Student: The target is an ADF-H domain-containing protein, with this sequence: MPLKLDNESELREAQAALFNINSTGGWVMLNYVGPSTVHFAAGGENFEEIVNLLEDDQIQYGVLRIGNIEEKGTLKTTVRDVFFCWIGPGVGIIEKGKKTAFLGDAQQLLQPYHADITVLNKKNFNRENILDRSHPLSGSHVID

The starting nanobody is: EVQLVESGGGLVQAGGSLRLSCVASGIDVETSFLAWYRQPPGNERDWVATIIRDFSTYADSVKGRFTVSRDNAKNTLYLQMNSLEPEDTATYYCWDYKNEIWGQGTLVTVSS

A model of the two together, with the target as the first chain:
């Protein structure tokens, strides 16, 4: 049984804005509203806003755009679109097992993006750590 | 090599219709994130429409008049433009998210 999204048109409109060629930031986020159903809950311009929406008893998914990244050996800047999975510290073992089985489906629902990370700690959810953990050569893709 | 080739532009009267094509090679239209942009006479490109999975989204200025679709067998993205207005005059480009590739564009001129 796949993960269902109950308001797809709202998500797709937000993604068109997020992935516009002129966008230098932004984010979208999905919350569970049933055991196998997610809802496009919020989007915004500044990814730091996400921290206030992460719930300790929930698993939440999103994509955020980090802008103004200088490419090595060039004079241009670029963006990095990062899928994240938040796993709250209050999520029980059974629920975690059931919902993380949907990780692939959540990743598919939120395509496209350039990288993916797992977030376990709100305090370390910042530009420096997101860039470090989303880099392909990073030693870790987890913010803990 | 990844390429996008637009065609179907031309001169049309206000109220008329055109269908633009974007033929892709080196990518699979069925699984790609693709968008249409347009550049009116001047120097900025404006977003027109995006297709994500099987869902299409549109700029407010074209909603209800333009429809994006694809033909996977021909590996082609289409933009059906109806009820054209002089403000729709622009060079139309198709864009691929993954490779950051533009086509060369096709000019649409809408006369009053």
């Amino acid at each position: 049984m796949p993960l269902k999204l109950d308001n797809e048109s709202e998500l797709r409109e937000a993604q068109a804005a997020l992935f516009n060629i002129n966008s230098t930031g932004g984010w979208v986020m999905l919350n569970y509203v049933g055991p196998s159903t997610v809802h496009f809950a919020a989007g915004g311009e500044n990814f730091e806003e996400i921290v206030n929406l992460l719930e300790d008893d929930q698993i939440q998914y999103g994509v955020l755009r980090i802008g103004n990244i200088e490419e090595k050996g060039t004079l241009k800047t670029t963006v990095r679109d990062v899928f994240f999975c938040w796993i709250g510290p209050g999520v029980g073992i059974i629920e975690k097992g059931k919902k993380t089985a949907f990780l692939g489906d959540a990743q598919q629902l939120l395509q496209p993006y350039h990288a993916d990370i797992t977030v376990l700690n709100k305090k370390n959810f910042n530009r420096e750590n997101i860039l470090d953990r989303s880099h392909p050569l990073s030693g870790s893709h987890v913010i803990d | 090599e990844v390429q996008l080739v637009e065609s179907g532009g031309g001169l049309v009267q206000a109220g008329g219709s055109l269908r633009l094509s974007c033929v892709a090679s080196g990518i699979d239209v069925e699984t790609s994130f693709l968008a249409w942009y347009r550049q009116p006479p001047g120097n900025e490109r404006d977003w027109v429409a995006t297709i994500i999975r099987d869902f299409s989204t549109y700029a407010d200025s074209v909603k209800g008049r333009f429809t994006v679709s694809r033909d996977n067998a021909k590996n082609t993205l289409y933009l059906q433009m109806n009820s054209l207005e002089p403000e729709d005059t622009a060079t139309y480009y198709c864009w691929d998210y993954k490779n950051e590739i533009w086509g060369q564009g096709t000019l649409v001129t809408v006369s009053s």

Tutor: Every structure and every effect on binding here is a computational prediction, not a measurement.

Student: Numbering each chain sequentially, what do the binder mutations T50→A and F55→L do?

Tutor: This candidate comes out far behind the starting design, our reference, in the prediction. Both positions lie in CDR2, where T50 grazes target A16 and F55 rests against target S9 and R12. Losing the ring may remove useful packing, but there is no reliable pose to confirm that.

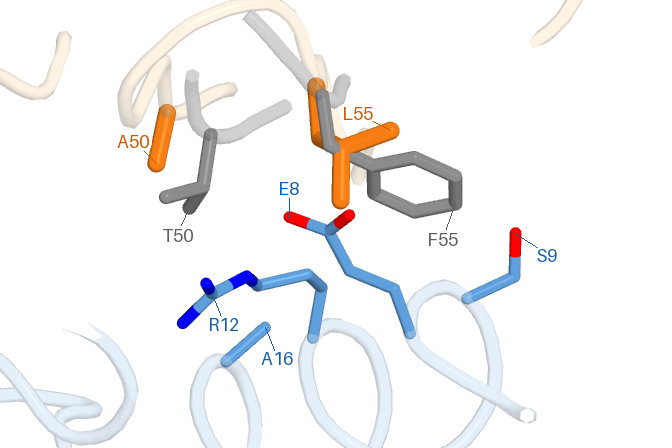
F55→L and T50→A near target S9, R12 and A16, with old side chains gray, new ones orange and target residues blue. Only one of the repeated predictions is pictured each time, with dashes for its possible hydrogen bonds; only those that persist from model to model count as bonds in the text.

Student: What about T50→S with T57→R?

Tutor: The prediction puts it far behind, with no dependable pose. In the reference, CDR2 residue T57 lies against target R12 and E13. An arginine could pair with that glutamate, but might also crowd and repel R12. Its effect can't be separated from the trimming of binder T50.

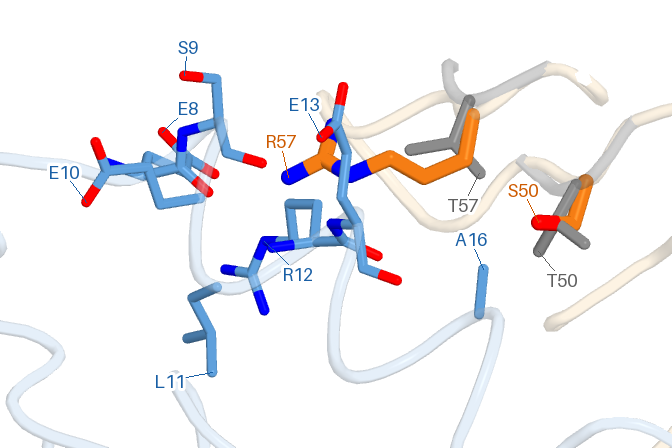
T57→R and T50→S, laid onto the reference pose, near target R12, E13 and A16.

Student: And I52→Y with R53→Q, also in CDR2?

Tutor: That candidate comes out behind. Binder I52 touches target R12 and Q15, whereas the tyrosine leans on the target loop at Q111 and P112. The glutamine removes a positive charge near R12, but gives up the arginine's hydrogen bond to the backbone of target Q108, which may be part of the cost.

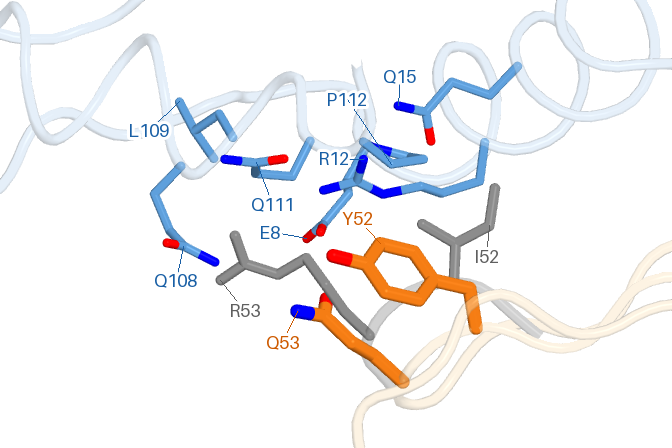
I52→Y and R53→Q beside target R12, Q15, Q108, Q111 and P112.

Student: How does T57→E fare alongside Y97→S in CDR3?

Tutor: It lands far behind in the prediction. Binder Y97 nestles against target F19, P112 and H114 and hydrogen-bonds to D81 and H114. Serine keeps no stable contact, and the nanobody docks differently, with its E57 on target F40. That suggests the tyrosine helps anchor the original pose.

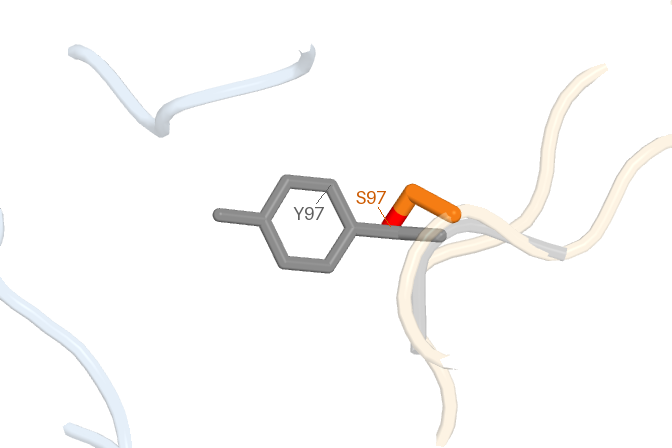
Y97→S, with the old binder laid onto the new pose and no target residue near enough to draw.

Student: What happens with R53→V and F55→W?

Tutor: This pair falls far behind. Valine cannot make the arginine's hydrogen bond to target Q108, and tryptophan may be too bulky against the target helix at S9 and R12. Both ideas are inferences, since the candidate's placement is uncertain.

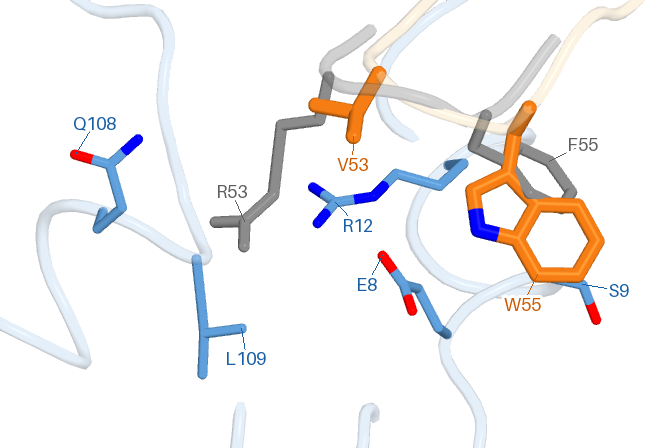
F55→W and R53→V near target S9, R12 and Q108.

Student: Suppose F33→I in CDR1 is paired with R53→K?

Tutor: The candidate comes out far behind. Isoleucine still meets target F19 and P112, and lysine trades the bond to target Q108 for a salt bridge with E8, staying near R12. Binder I52 gains contact with target F19, but binder Y97 loses both its packing and its hydrogen bond with target H114, perhaps outweighing those gains.

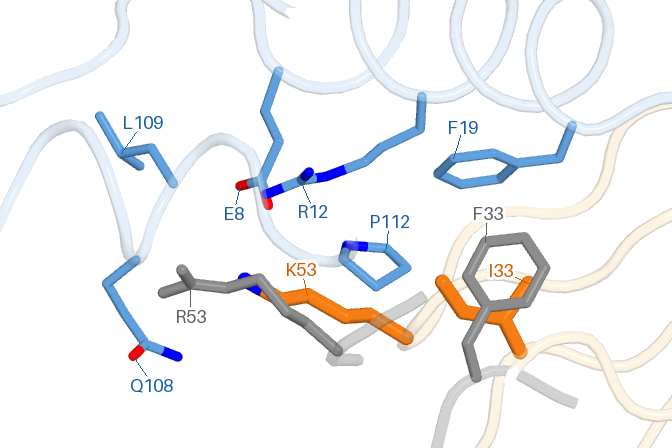
R53→K and F33→I with target E8, R12, F19 and P112.

Student: What do F33→W and F55→Y give?

Tutor: A design far behind in the prediction, lacking a trustworthy pose. Both residues stay aromatic, so a ring alone seems insufficient. Tryptophan may fit poorly against target F19 and P112, or the added hydroxyl may be awkward beside target S9 and R12.

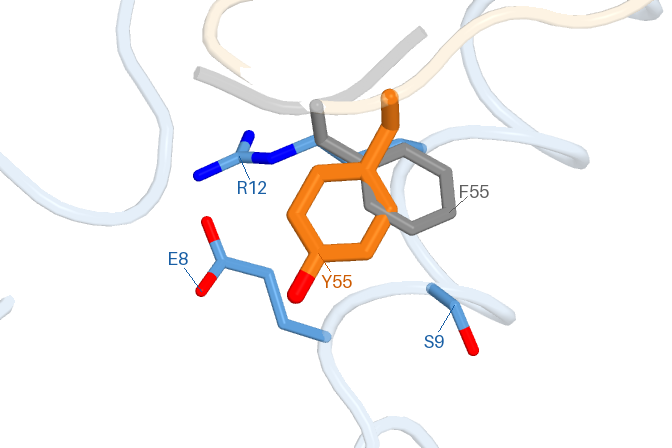
F55→Y next to target E8, S9 and R12.

Student: And T50→R together with F55→Y?

Tutor: It also finishes far behind. The tyrosine keeps the packing on target S9 and R12, while the arginine only brushes target Q15 and A16. Binder F33 slips from target F19 to Q111, binder I52 leaves target Q15, and framework Y37 loses its hydrogen bond to the backbone of target I21. The long arginine may be nudging these surfaces out of register.

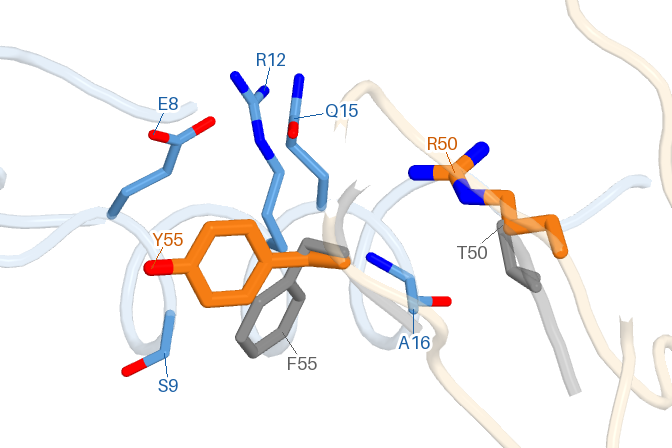
F55→Y and T50→R along target S9, R12, Q15 and A16.

Student: How about Y97→S and E100→A, both in CDR3?

Tutor: The prediction leaves this one far behind, and its pose is unresolved. Binder E100 has no lasting target contact, so the likelier cause is losing the tyrosine's ring and its hydrogen bonds to target D81 and H114, though neither mutation is tested alone.

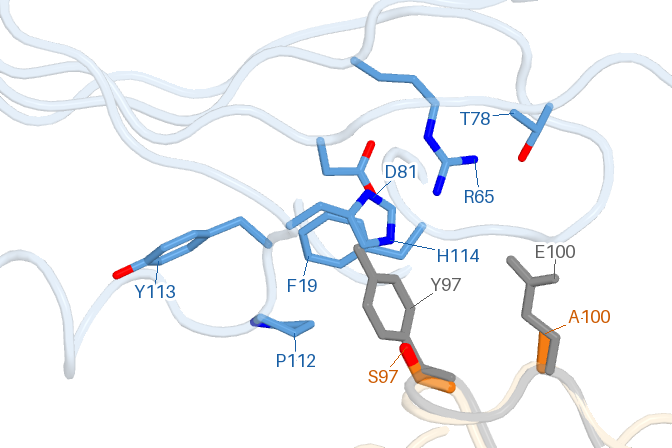
Y97→S and E100→A, laid onto the reference pose, with target F19, D81, P112 and H114.

Student: Where does F33→W with T57→S end up?

Tutor: Far behind, again without a reliable pose. Serine drops a methyl group beside target R12 and E13, and tryptophan enlarges the ring facing target F19 and P112. Both candidates carrying F33→W fare poorly, hinting at limited room there.

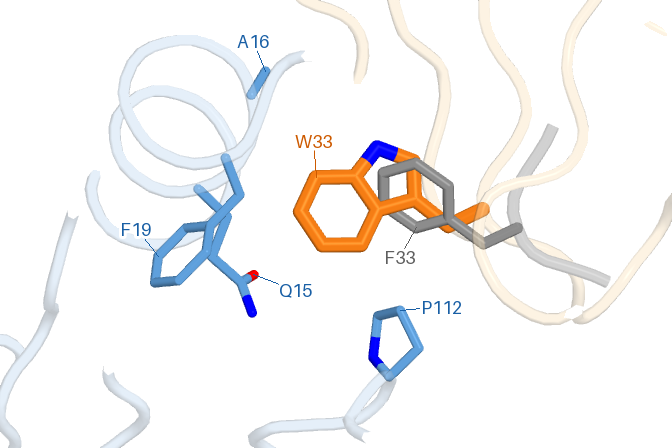
F33→W among target Q15, A16, F19 and P112.

Student: What is the outcome for I52→R and F55→L?

Tutor: They come out far behind. Both original side chains lie against target R12, so this puts a like charge beside it and removes a ring that covers it. Repulsion and poorer packing are plausible, but the pose is too uncertain to tell.

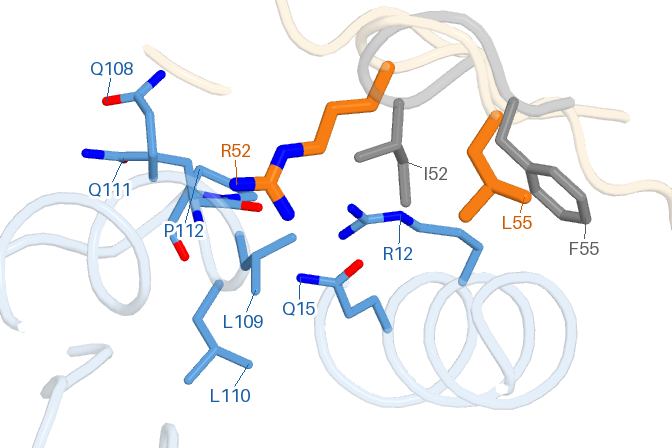
I52→R and F55→L, laid onto the reference pose, near target R12, Q15 and Q111.

Student: And for I52→H with Y97→F?

Tutor: This candidate sits far behind in the prediction, with no settled pose. Phenylalanine lacks the hydroxyl needed to hydrogen-bond to target D81 and H114, while histidine brings polarity where isoleucine meets target R12 and Q15. Either could be responsible.

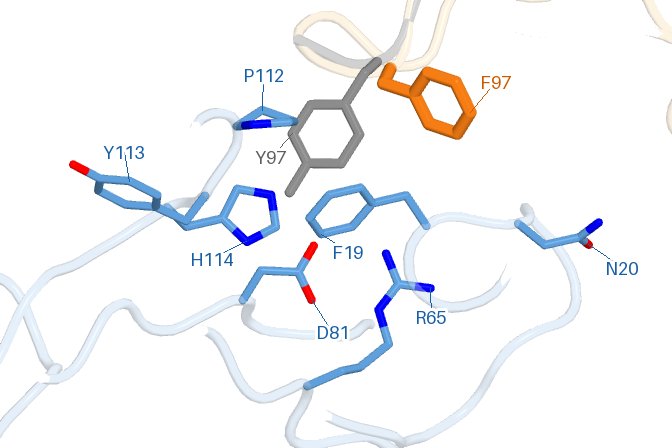
Y97→F, laid onto the reference pose, near target F19, D81 and H114.

Student: What about E30→S in CDR1 and K98→R in CDR3?

Tutor: That pair comes out ahead in the prediction and becomes the reference. Neither original residue holds a steady target contact, nor does the serine. The arginine, however, hydrogen-bonds to target Q111 and the backbone of Y113. Its branched tip offers several donors, a plausible source of the gain, although removing the charge at binder position 30 may also contribute.

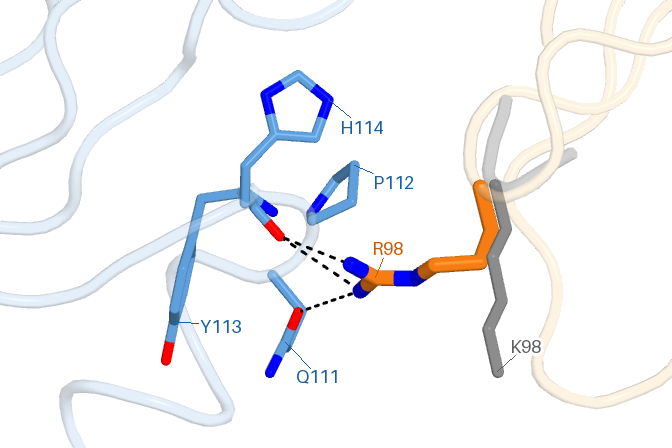
K98→R beside target Q111, P112, Y113 and H114.

Student: On that reference, what do R53→K and T57→V do?

Tutor: They move the design ahead, and both carry forward. In the design they modify, binder R53 forms a salt bridge with target E8. Lysine gives that up and lies against target R12, despite their like charges. Valine touches target E13 and A16 just as threonine does there. A similarly sized, nonpolar side chain may suit that alanine better, but the contacts don't clearly explain the gain.

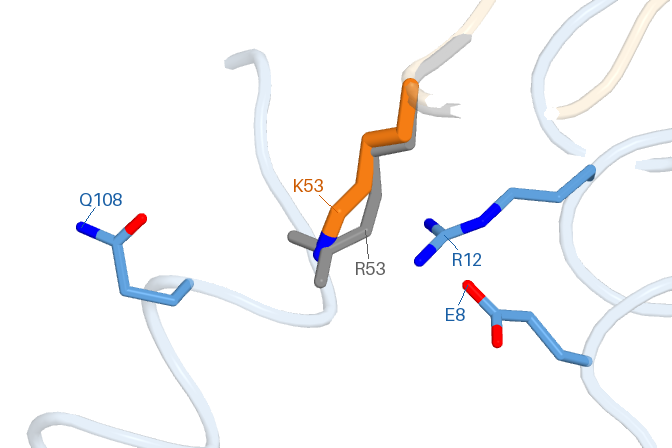
R53→K near target E8, R12 and Q108.

Student: How do I52→W and N99→S compare?

Tutor: The prediction places them ahead, making this candidate the reference. Binder position 52 switches from target R12 and Q15 to the loop, where tryptophan covers Q111 and P112 and hydrogen-bonds to the Q111 backbone. Its broad ring and NH donor seem well matched to that surface. Binder F33 also picks up target Q15. CDR3 position 99 makes no stable contact before or after, though an indirect effect remains possible.

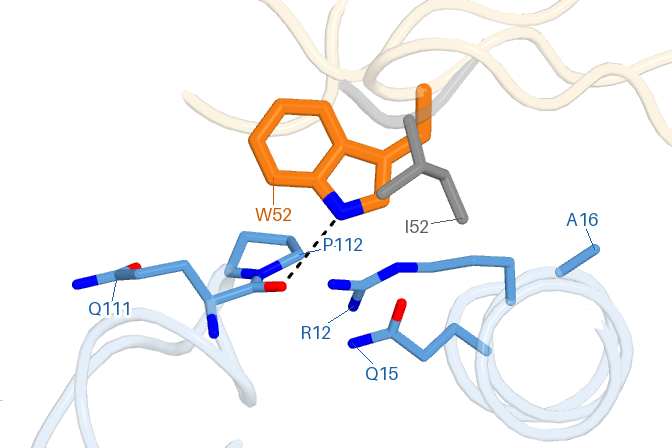
I52→W with target R12, Q15, Q111 and P112.

Student: What follows from F33→L with T50→F?

Tutor: It drops far behind the reference. Leucine retains target F19 and P112 but loses Q15, and the new phenylalanine reaches target F19 as well as A16, which threonine already touches. Binder K53 moves off target R12, and binder Y97 off target Y113. Shifting the bulk between these positions may disturb the surrounding fit.

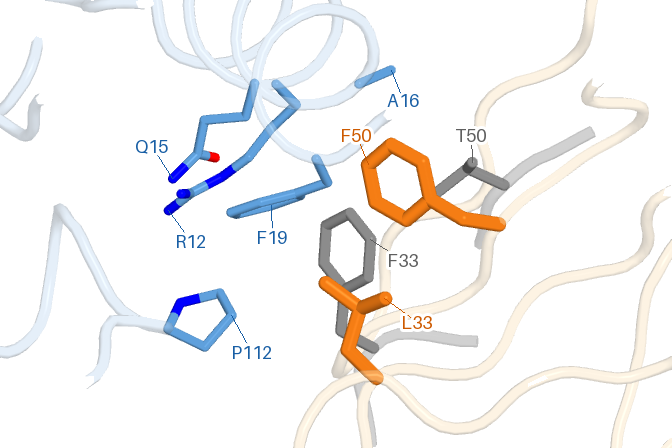
F33→L and T50→F facing target Q15, A16, F19 and P112.

Student: And from V57→L with R98→T?

Tutor: This comes out far behind in the prediction. Threonine loses the arginine's hydrogen bond to the backbone of target Y113, probably for lack of reach. Leucine meets target R12 and E13 instead of E13 and A16. Binder F33, T50 and K53 also lose their packing on target Q15, A16 and R12 respectively, suggesting a looser fit along the helix.

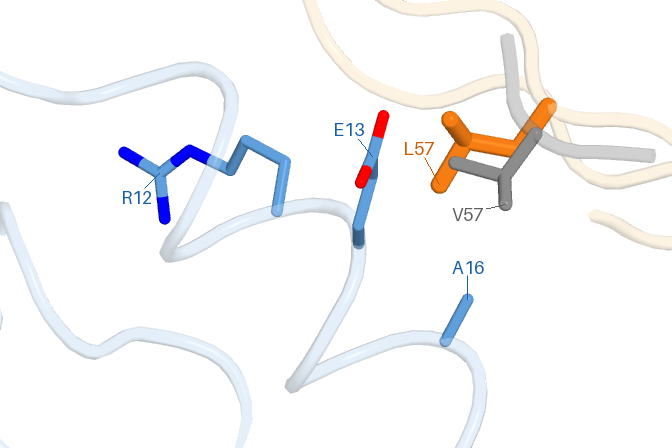
V57→L against target R12, E13 and A16.

Student: How does V57→H with Y97→N do?

Tutor: It comes out behind, so the reference stands. The nanobody adopts another pose, with its position 57 leaving target E13 and A16 to pack and hydrogen-bond at E10, F40 and A41. The asparagine bonds to the backbone of target Y32, and the tyrosine's network around target D81 and H114 is gone. This again fits an anchoring role for binder Y97.

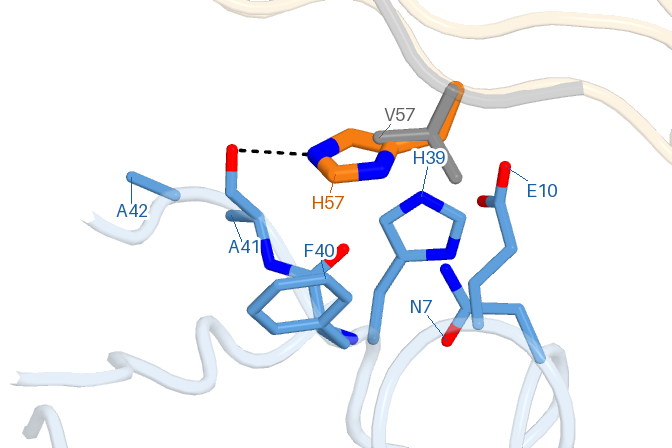
V57→H, with the old binder laid onto the new pose, near target E10, F40 and A41.

Student: Which design is best overall?

Tutor: The one carrying E30→S, I52→W, R53→K, T57→V, K98→R and N99→S. It comes out far ahead of the start in the prediction, with a confidently modelled interface. Its sequence is: EVQLVESGGGLVQAGGSLRLSCVASGIDVSTSFLAWYRQPPGNERDWVATIWKDFSVYADSVKGRFTVSRDNAKNTLYLQMNSLEPEDTATYYCWDYRSEIWGQGTLVTVSS

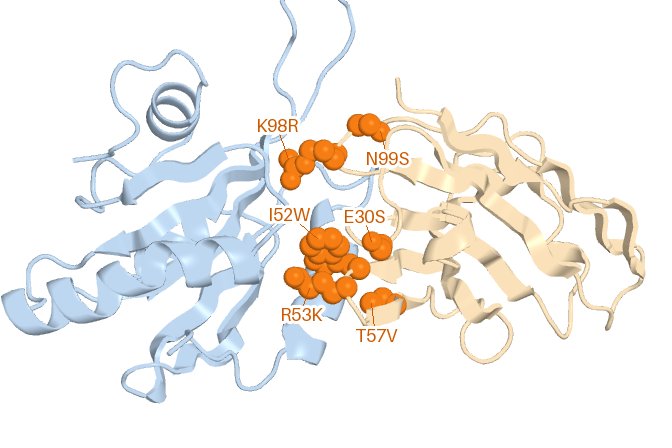
The whole final complex, with the target pale blue, the binder pale orange and side chains that differ from the start as orange spheres.

Student: So what does this target want from a binder?

Tutor: The predictions favor aromatic rings and hydrogen-bond donors around target F19 and the loop from Q111 to H114. On the binder, that means phenylalanine at 33, tryptophan at 52 and arginine at 98, the last two bonding to the loop's backbone, plus tyrosine at 97 reaching target D81 and H114.

Along the target helix from E8 to A16, they favor compact binder residues, T50 and V57, with F55 and K53 against target R12. The binder's Y37, W95 and W102 surround target I21, its W47 meets target A16, and its R45 backbone bonds to target N22, though none of these is varied.

The predictions argue against replacing binder Y97, resizing F33 or F55, adding bulk at 50 or 57, putting arginine at 52, or shortening R98. Because the mutations come in pairs, each single-position preference remains an inference.